An antibody Fv against an HPr-rel-A system PqqD family protein

The surface covered by this antibody Fv is a patch of leucine and isoleucine side chains where a helix runs out into an acidic loop, bordered by neighbouring helices. It belongs to an HPr-rel-A system PqqD family protein from Burkholderiales. All structures and outcomes here are predictions, with no affinity measurement behind them.

Target sequence: MQYAFNSSRFALRGWIGHGGVVYDDADSALYEVSESAFQLLSLLKDRVNHSPDQSGQTTAQTAAHLAGLLIGETPEDTDIALVSSVLDDLRTMGVVTCRSA

Starting design: VH: QVQLVQSGAEVKKPGSSVKVSCKASGGNTRIGGFSWVRQAPGQGLEYLGYIGPVLDILRYNQKFKGRVTITADKSTSTAYMELSSLRSEDTAVYYCARGKIDGDDYISYAYWGQGTMVTVSS VL: DVVMTQSPLSLPVTLGQPASISCRSSQSLLDSDGNNLLYWFQQRPGQSPRRLIYKASNRDSGVPDRFSGSGSGTDFTLKISRVEAEDVGVYYCMQTLQSPYTFGQGTKLEIK

Backbone model:
Amino acid sequence: MQYAFNSSRFALRGWIGHGGVVYDDADSALYEVSESAFQLLSLLKDRVNHSPDQSGQTTAQTAAHLAGLLIGETPEDTDIALVSSVLDDLRTMGVVTCRSA
Amino acid sequence: QVQLVQSGAEVKKPGSSVKVSCKASGGNTRIGGFSWVRQAPGQGLEYLGYIGPVLDILRYNQKFKGRVTITADKSTSTAYMELSSLRSEDTAVYYCARGKIDGDDYISYAYWGQGTMVTVSS
Amino acid sequence: DVVMTQSPLSLPVTLGQPASISCRSSQSLLDSDGNNLLYWFQQRPGQSPRRLIYKASNRDSGVPDRFSGSGSGTDFTLKISRVEAEDVGVYYCMQTLQSPYTFGQGTKLEIK
């Protein structure tokens, strides 16, 4: 599973450590998100806004990779499961999209 | 870019407790967590545990189960390590450490505090 | 726990000569992304540890190019192509594949 922020419909606003909101441009609504969801979305948004590395390859955006970036340490299986759960909730809302790896 | 500053040296009696602080500043101090490592005089490095405030992750080395408590204050980017029931073999320099994000990669133990000497003697 | 074994534990080296430090783990340190979760640290006398090499072979910024890391799986090597006086200290490998994270015993490098 590879995840991406749905920037064509949603905008992210907030501050790390203070939580955030997602603005749904399609229905002009705001949704409050948890701190973990906000930081995951921030990581995904940054990766959408960055060019691939100079080799022309993109870094995988899997739950395991995102968990490592979020915690700044090697993720354990329980960390990856937690991140996967948050990402799946956001996918159900349409805030993130995914494709099979 | 990230700086970790620890509390000052402590002298403690056996059976008491010590609480060491580690404050992160500079860079993105609210992402990631804090690891704790100690080094007895003339000895190697020993991992104590980790706290990741964003996901409420808390890990302890089983060797110290029941004696080590690691906490964090999100608003001040400060972690704490408390060691109880102190013994003379707990005499060590206690370090905090933190990883960093470098492009699309996280890299463990990029930043280390200056160390806090804890001396346990009667 | 993953056991990390360094050799040698004491390494006297003539100034300007190469040095090589071995680190062996009790299990493979490859993660599912193909990274070797093995780190090398230098601790100069009286100082905090400093990271030299991350993920087996990547030199940290500000680390001189005379330092290099290699290896995969269970066998890893830190090399110093030409030892300088400032390289005196203790070198540790560490694994971060599995909690508790564990260090090798350390290799004390001295100028003889």

Residues are numbered sequentially along each chain. Binder residues are marked heavy or light, and all others belong to the target. Each design is compared with its parent, the best design so far.

At the start, heavy V54, heavy L55 and heavy I101 cover the target's leucines, while heavy Y106 lies along G68, L69 and G72 through P75. Heavy S35 and light Y101 hydrogen-bond to E73, and heavy R59 forms salt bridges with E73, E76 and D79.

The first design, heavy R30S + K100E + Y106P + S108P, ranks worse. It removes the arginine resting on I16 and the tyrosine lining the target loop, and no reliable binding arrangement emerges. The prolines may also distort the third heavy-chain loop, although the effects cannot be separated.

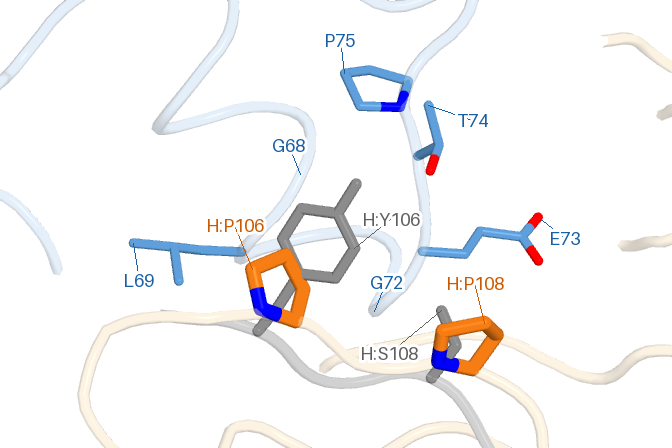
Heavy Y106P + S108P beside target G68, L69 and G72 through P75, with old side chains gray, new ones orange and target residues blue. Dashes in these pictures mark polar contacts in a single prediction; the text goes by what most predictions agree on, which may be fewer bonds.

Heavy N28R + I101F comes out far behind in the prediction. In the parent, heavy N28 only grazes I16, whereas heavy I101 sits against L69. The edited Fv cannot be placed with any certainty. A rigid aromatic ring may fit poorly where isoleucine meets leucine, but the new arginine could share the blame.

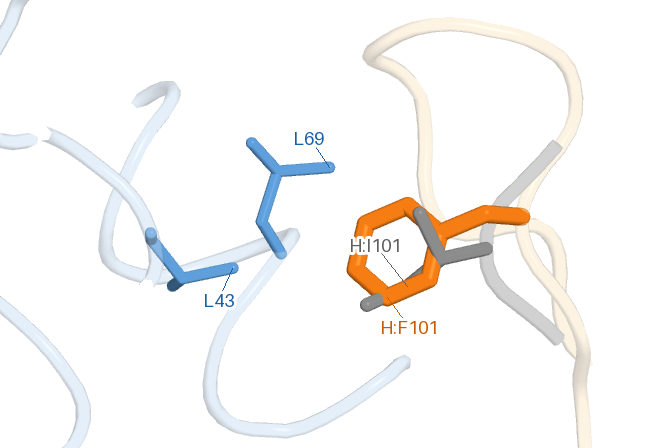
Heavy I101F, overlaid on the parent's pose, near target L43 and L69.

The design heavy R30G + light N35Y + light L37A + light T96V underperforms in silico. It strips away the side chain touching I16, shortens the leucine against T74, and removes a hydroxyl that hydrogen-bonds to T74. Its position on the target is unresolved, plausibly because these small supports go together.

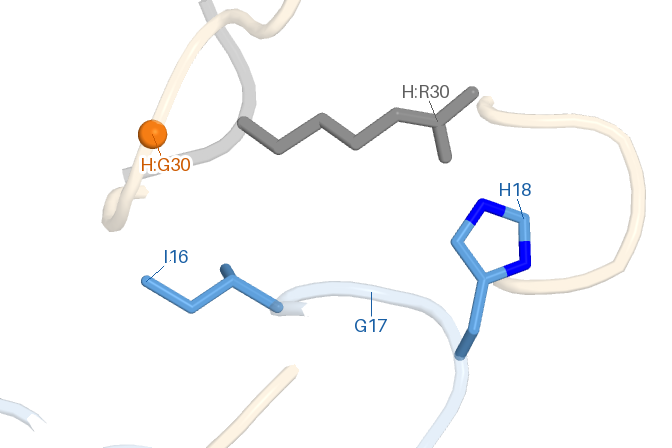
Heavy R30G beside target I16, G17 and H18.

With heavy I31T + Y50F + I57H + S108R, the design ranks far worse. Phenylalanine lacks the hydroxyl through which heavy Y50 bonds to the I71 backbone, and arginine brings bulk where serine just skims G72 through T74. The isoleucines against I16 and D79 also go. No dependable complex shows which change matters most.

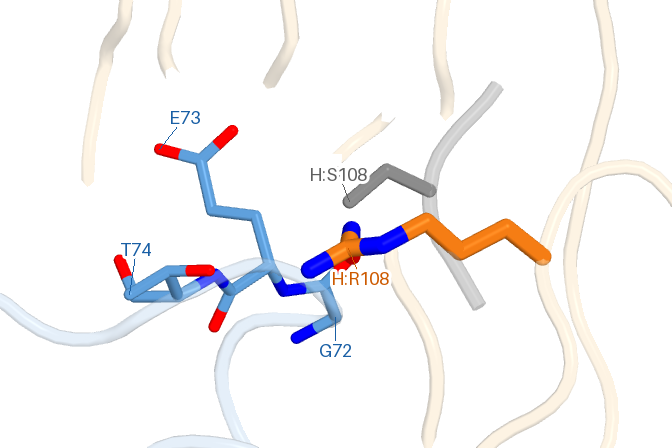
Heavy S108R beside target G72, E73 and T74.

The single edit light Y101D falls far behind the parent. The tyrosine both lies against E73 and hydrogen-bonds to it, and with aspartate the Fv finds no settled placement. The likely reason is that a short, negative side chain removes this support and repels the glutamate as well.

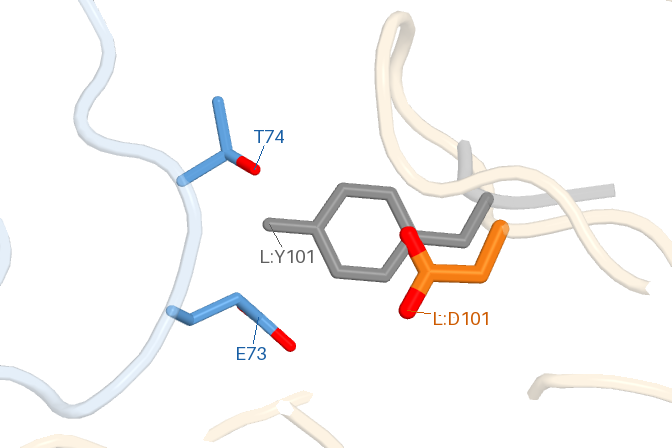
Light Y101D beside target E73 and T74.

Heavy I57T + G103P outperforms the starting design in silico and becomes the parent. Heavy T57 hydrogen-bonds to D79, a carboxylate that isoleucine merely touches. Heavy P103 brushes R47 and L69 and may stiffen its loop. Elsewhere, heavy R30 leaves I16 for a salt bridge with E35 and bonds to the W15 and H18 backbones. Either edit could account for the gain.

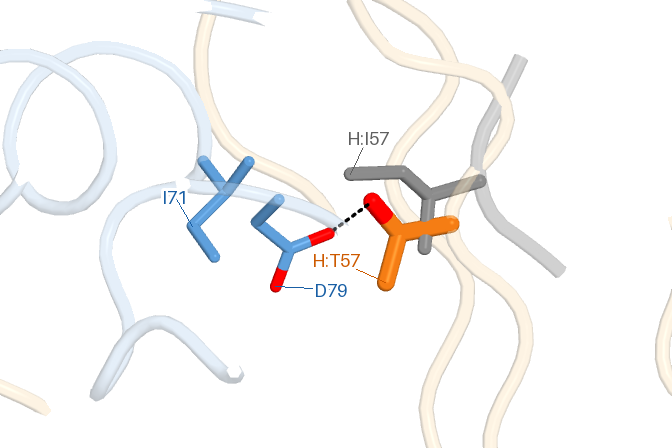
Heavy I57T beside target I71 and D79.

Heavy R59K + Y106N ranks far worse than this new parent. Lysine keeps the charge but lacks the broad guanidinium group of the arginine, which engages E73, E76, D79 and the T74 backbone. Asparagine is probably too small to cover the loop as tyrosine does. The complex is too uncertain to apportion the loss.

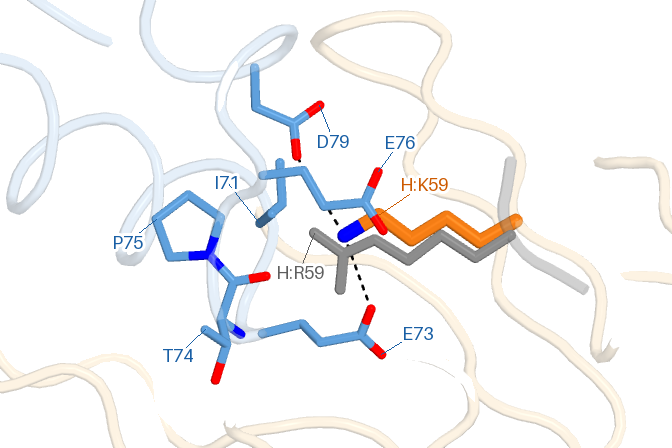
Heavy R59K among target E73, T74, E76 and D79.

On its own, heavy G52A comes out far ahead in the prediction and is carried forward. Glycine makes no lasting contact, whereas alanine rests against I71, suggesting that its methyl group fills a small hydrophobic gap. Heavy N28 also gains a hydrogen bond to Q39. The improvement comes even though heavy R30 loses its bonds to the target backbone and heavy S35 its bond to E73.

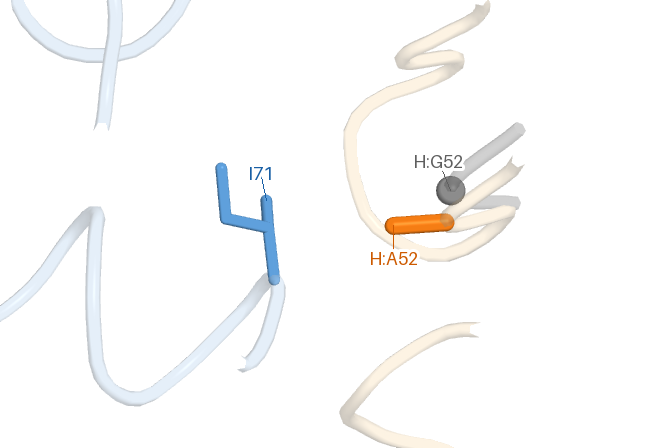
Heavy G52A beside target I71.

The pair heavy S35Q + S108G underperforms. Glutamine reaches E73 with a hydrogen bond where serine now only grazes it, but glycine gives up the bond from heavy S108 to that same glutamate. One donor thus replaces another, and heavy P103 gains contact with H50, so the contacts do not readily explain the decline.

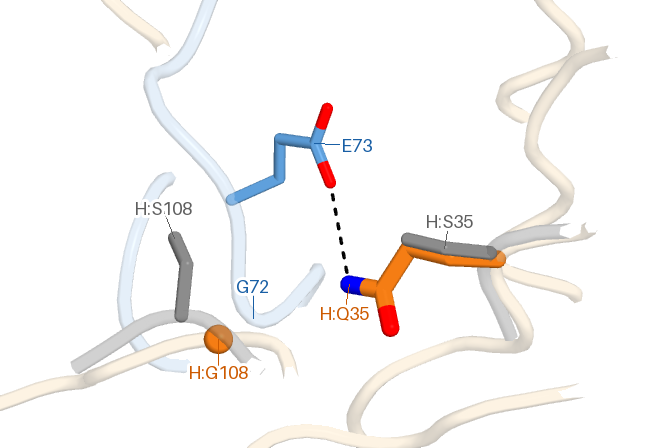
Heavy S35Q + S108G beside target G72 and E73.

Heavy V54I + heavy D102T + heavy D105Y + light L97I ranks better, and all four edits pass into the parent. Heavy I54 keeps the valine's contacts with S36 and L70 and extends to E35. Heavy T102 and heavy Y105 make only glancing contact, and light I97 makes none that persists. Fuller packing may help, as may shedding negative charge near an acidic target, but no edit is isolated.

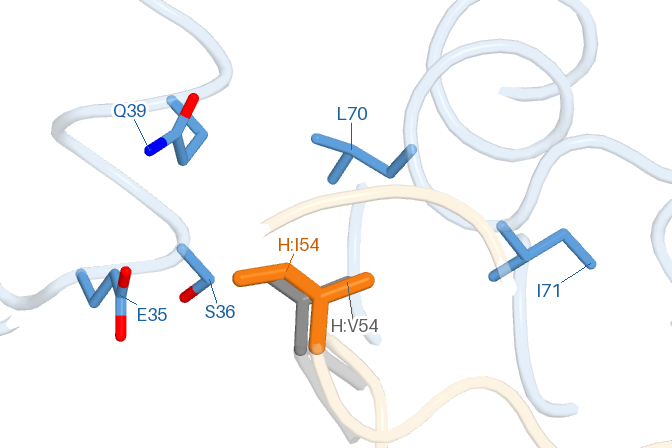
Heavy V54I among target E35, S36, Q39, L70 and I71.

Heavy G32H + G99S comes out behind. The backbone of heavy G32 hydrogen-bonds to that of L70, and histidine loses this link, perhaps because the local conformation favors glycine. Nearby, heavy N28 releases Q39, and heavy R30 loses its G17 contact and E35 salt bridge. Gains elsewhere, including a bond from heavy S99 to the G72 backbone, appear not to compensate.

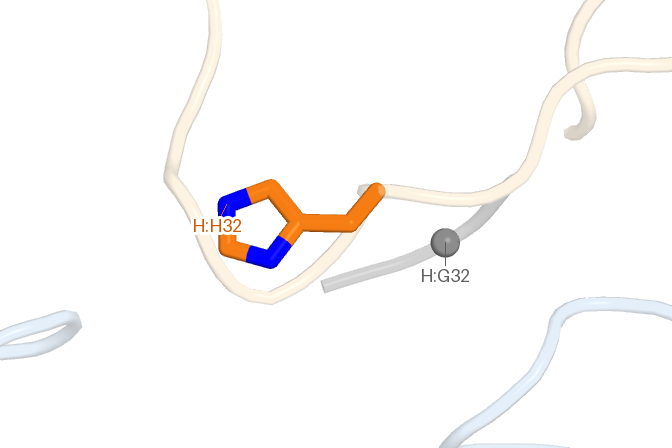
Heavy G32H, with the parent overlaid on the new pose and no target residue near enough to draw.

A design carrying heavy R30M + I101K ranks worse. Methionine still lies against I16, G17 and E35 but cannot form the salt bridge. Lysine leaves L69 and G72 to touch L43 and pair with D46, while the backbone bond between heavy G33 and I71 disappears. The new charge pair seems a poor trade for a close fit at the helix end.

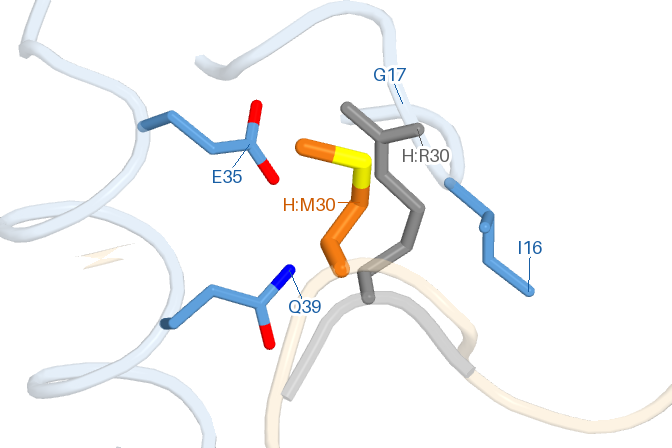
Heavy R30M near target I16, G17, E35 and Q39.

Heavy G33V + A52I + I54S + Y106N underperforms by a wide margin. In the parent, the glycine and alanine sit directly against I71, where branched replacements probably crowd the target. The other edits put small polar groups in place of the side chains covering L70 and the loop. No clear binding mode remains to distinguish crowding from lost coverage.

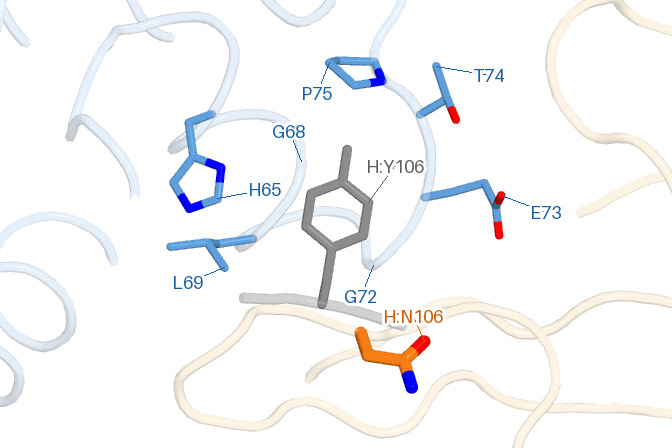
Heavy Y106N, overlaid on the parent's pose, near target H65, G68, L69 and G72 through P75.

For heavy I31L + I54L + Y106S + S108Y, the prediction puts the design far behind. Both leucines stay on L70, and heavy Y108 meets E73 and hydrogen-bonds to T74. However, heavy S106 hardly reaches L69 and G72, and the bonds from heavy G33 to I71 and heavy T57 to D79 are lost. The new tyrosine apparently cannot stand in for the old one, though any of the edits may contribute.

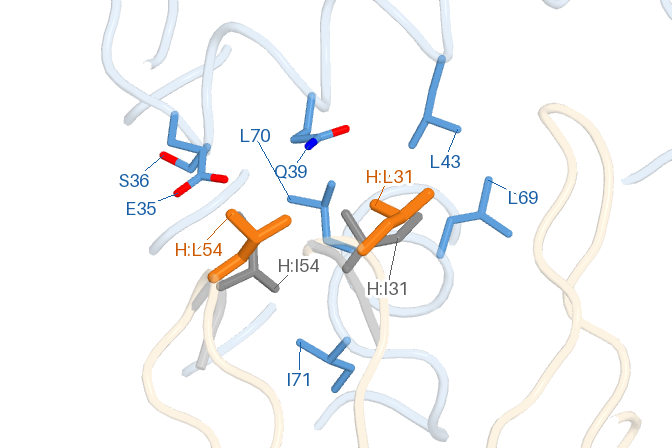
Heavy I31L + I54L among target E35, Q39, L43 and L70.

Heavy Y50W + T57S + R59F + D104E ranks worse than the parent. Tryptophan touches I71 without the tyrosine's bond to its backbone, and phenylalanine abandons the arginine's links to T74, E76 and D79. Glutamate still contacts R47 but loses the salt bridge, while serine preserves the bond to D79. The lost polar pairings probably outweigh new bonds from heavy S35 to E73 and light S99 to E76.

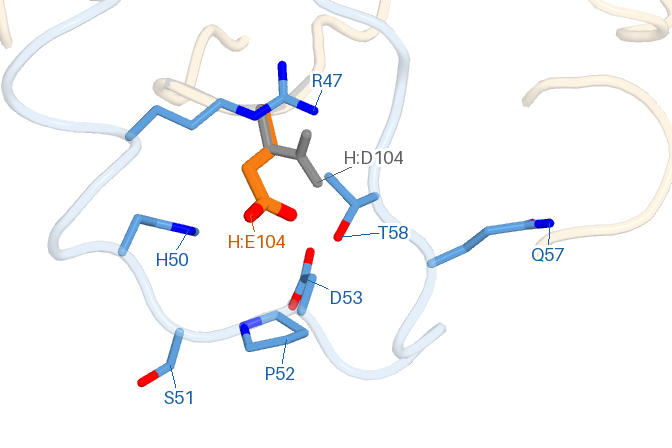
Heavy D104E near target R47, H50, D53 and T58.

The best design overall carries heavy G52A + V54I + I57T + D102T + G103P + D105Y together with light L97I. It ranks far better than the start, and its predicted interface is well defined.

Final design: VH: QVQLVQSGAEVKKPGSSVKVSCKASGGNTRIGGFSWVRQAPGQGLEYLGYIAPILDTLRYNQKFKGRVTITADKSTSTAYMELSSLRSEDTAVYYCARGKITPDYYISYAYWGQGTMVTVSS VL: DVVMTQSPLSLPVTLGQPASISCRSSQSLLDSDGNNLLYWFQQRPGQSPRRLIYKASNRDSGVPDRFSGSGSGTDFTLKISRVEAEDVGVYYCMQTIQSPYTFGQGTKLEIK

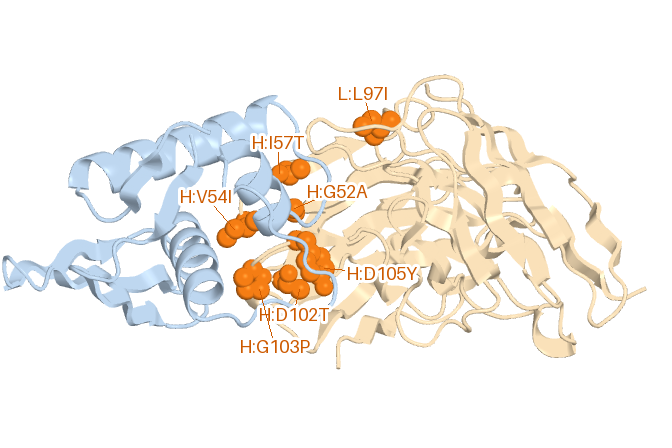
The whole final complex, with the target pale blue, the binder pale orange and side chains that differ from the start as orange spheres.

The predictions favor a close, nonpolar fit over target L69, L70 and I71. Alanine at heavy 52 is the clearest gain, accompanied by aliphatic side chains at heavy 31, 54, 55 and 101. Glycines at heavy 32 and 33 appear to let the two backbones pair, and the ring of heavy Y106 covers the adjoining loop. Every design replacing that tyrosine falls behind, although always with other edits present.

Around this centre, the predictions favor hydrogen-bond donors and complementary charges: light Y101 and heavy S108 for E73, heavy Y50 for the I71 backbone, a hydroxyl at heavy 57 for D79, heavy R59 for E76 and D79, heavy R30 for E35, and heavy D104 for R47. They argue directly against aspartate at light 101. More tentatively, from combined edits, they argue against bulk at the small positions facing L70 and I71, a ring or charge at heavy 101, and giving up established backbone bonds or salt bridges for new contacts elsewhere.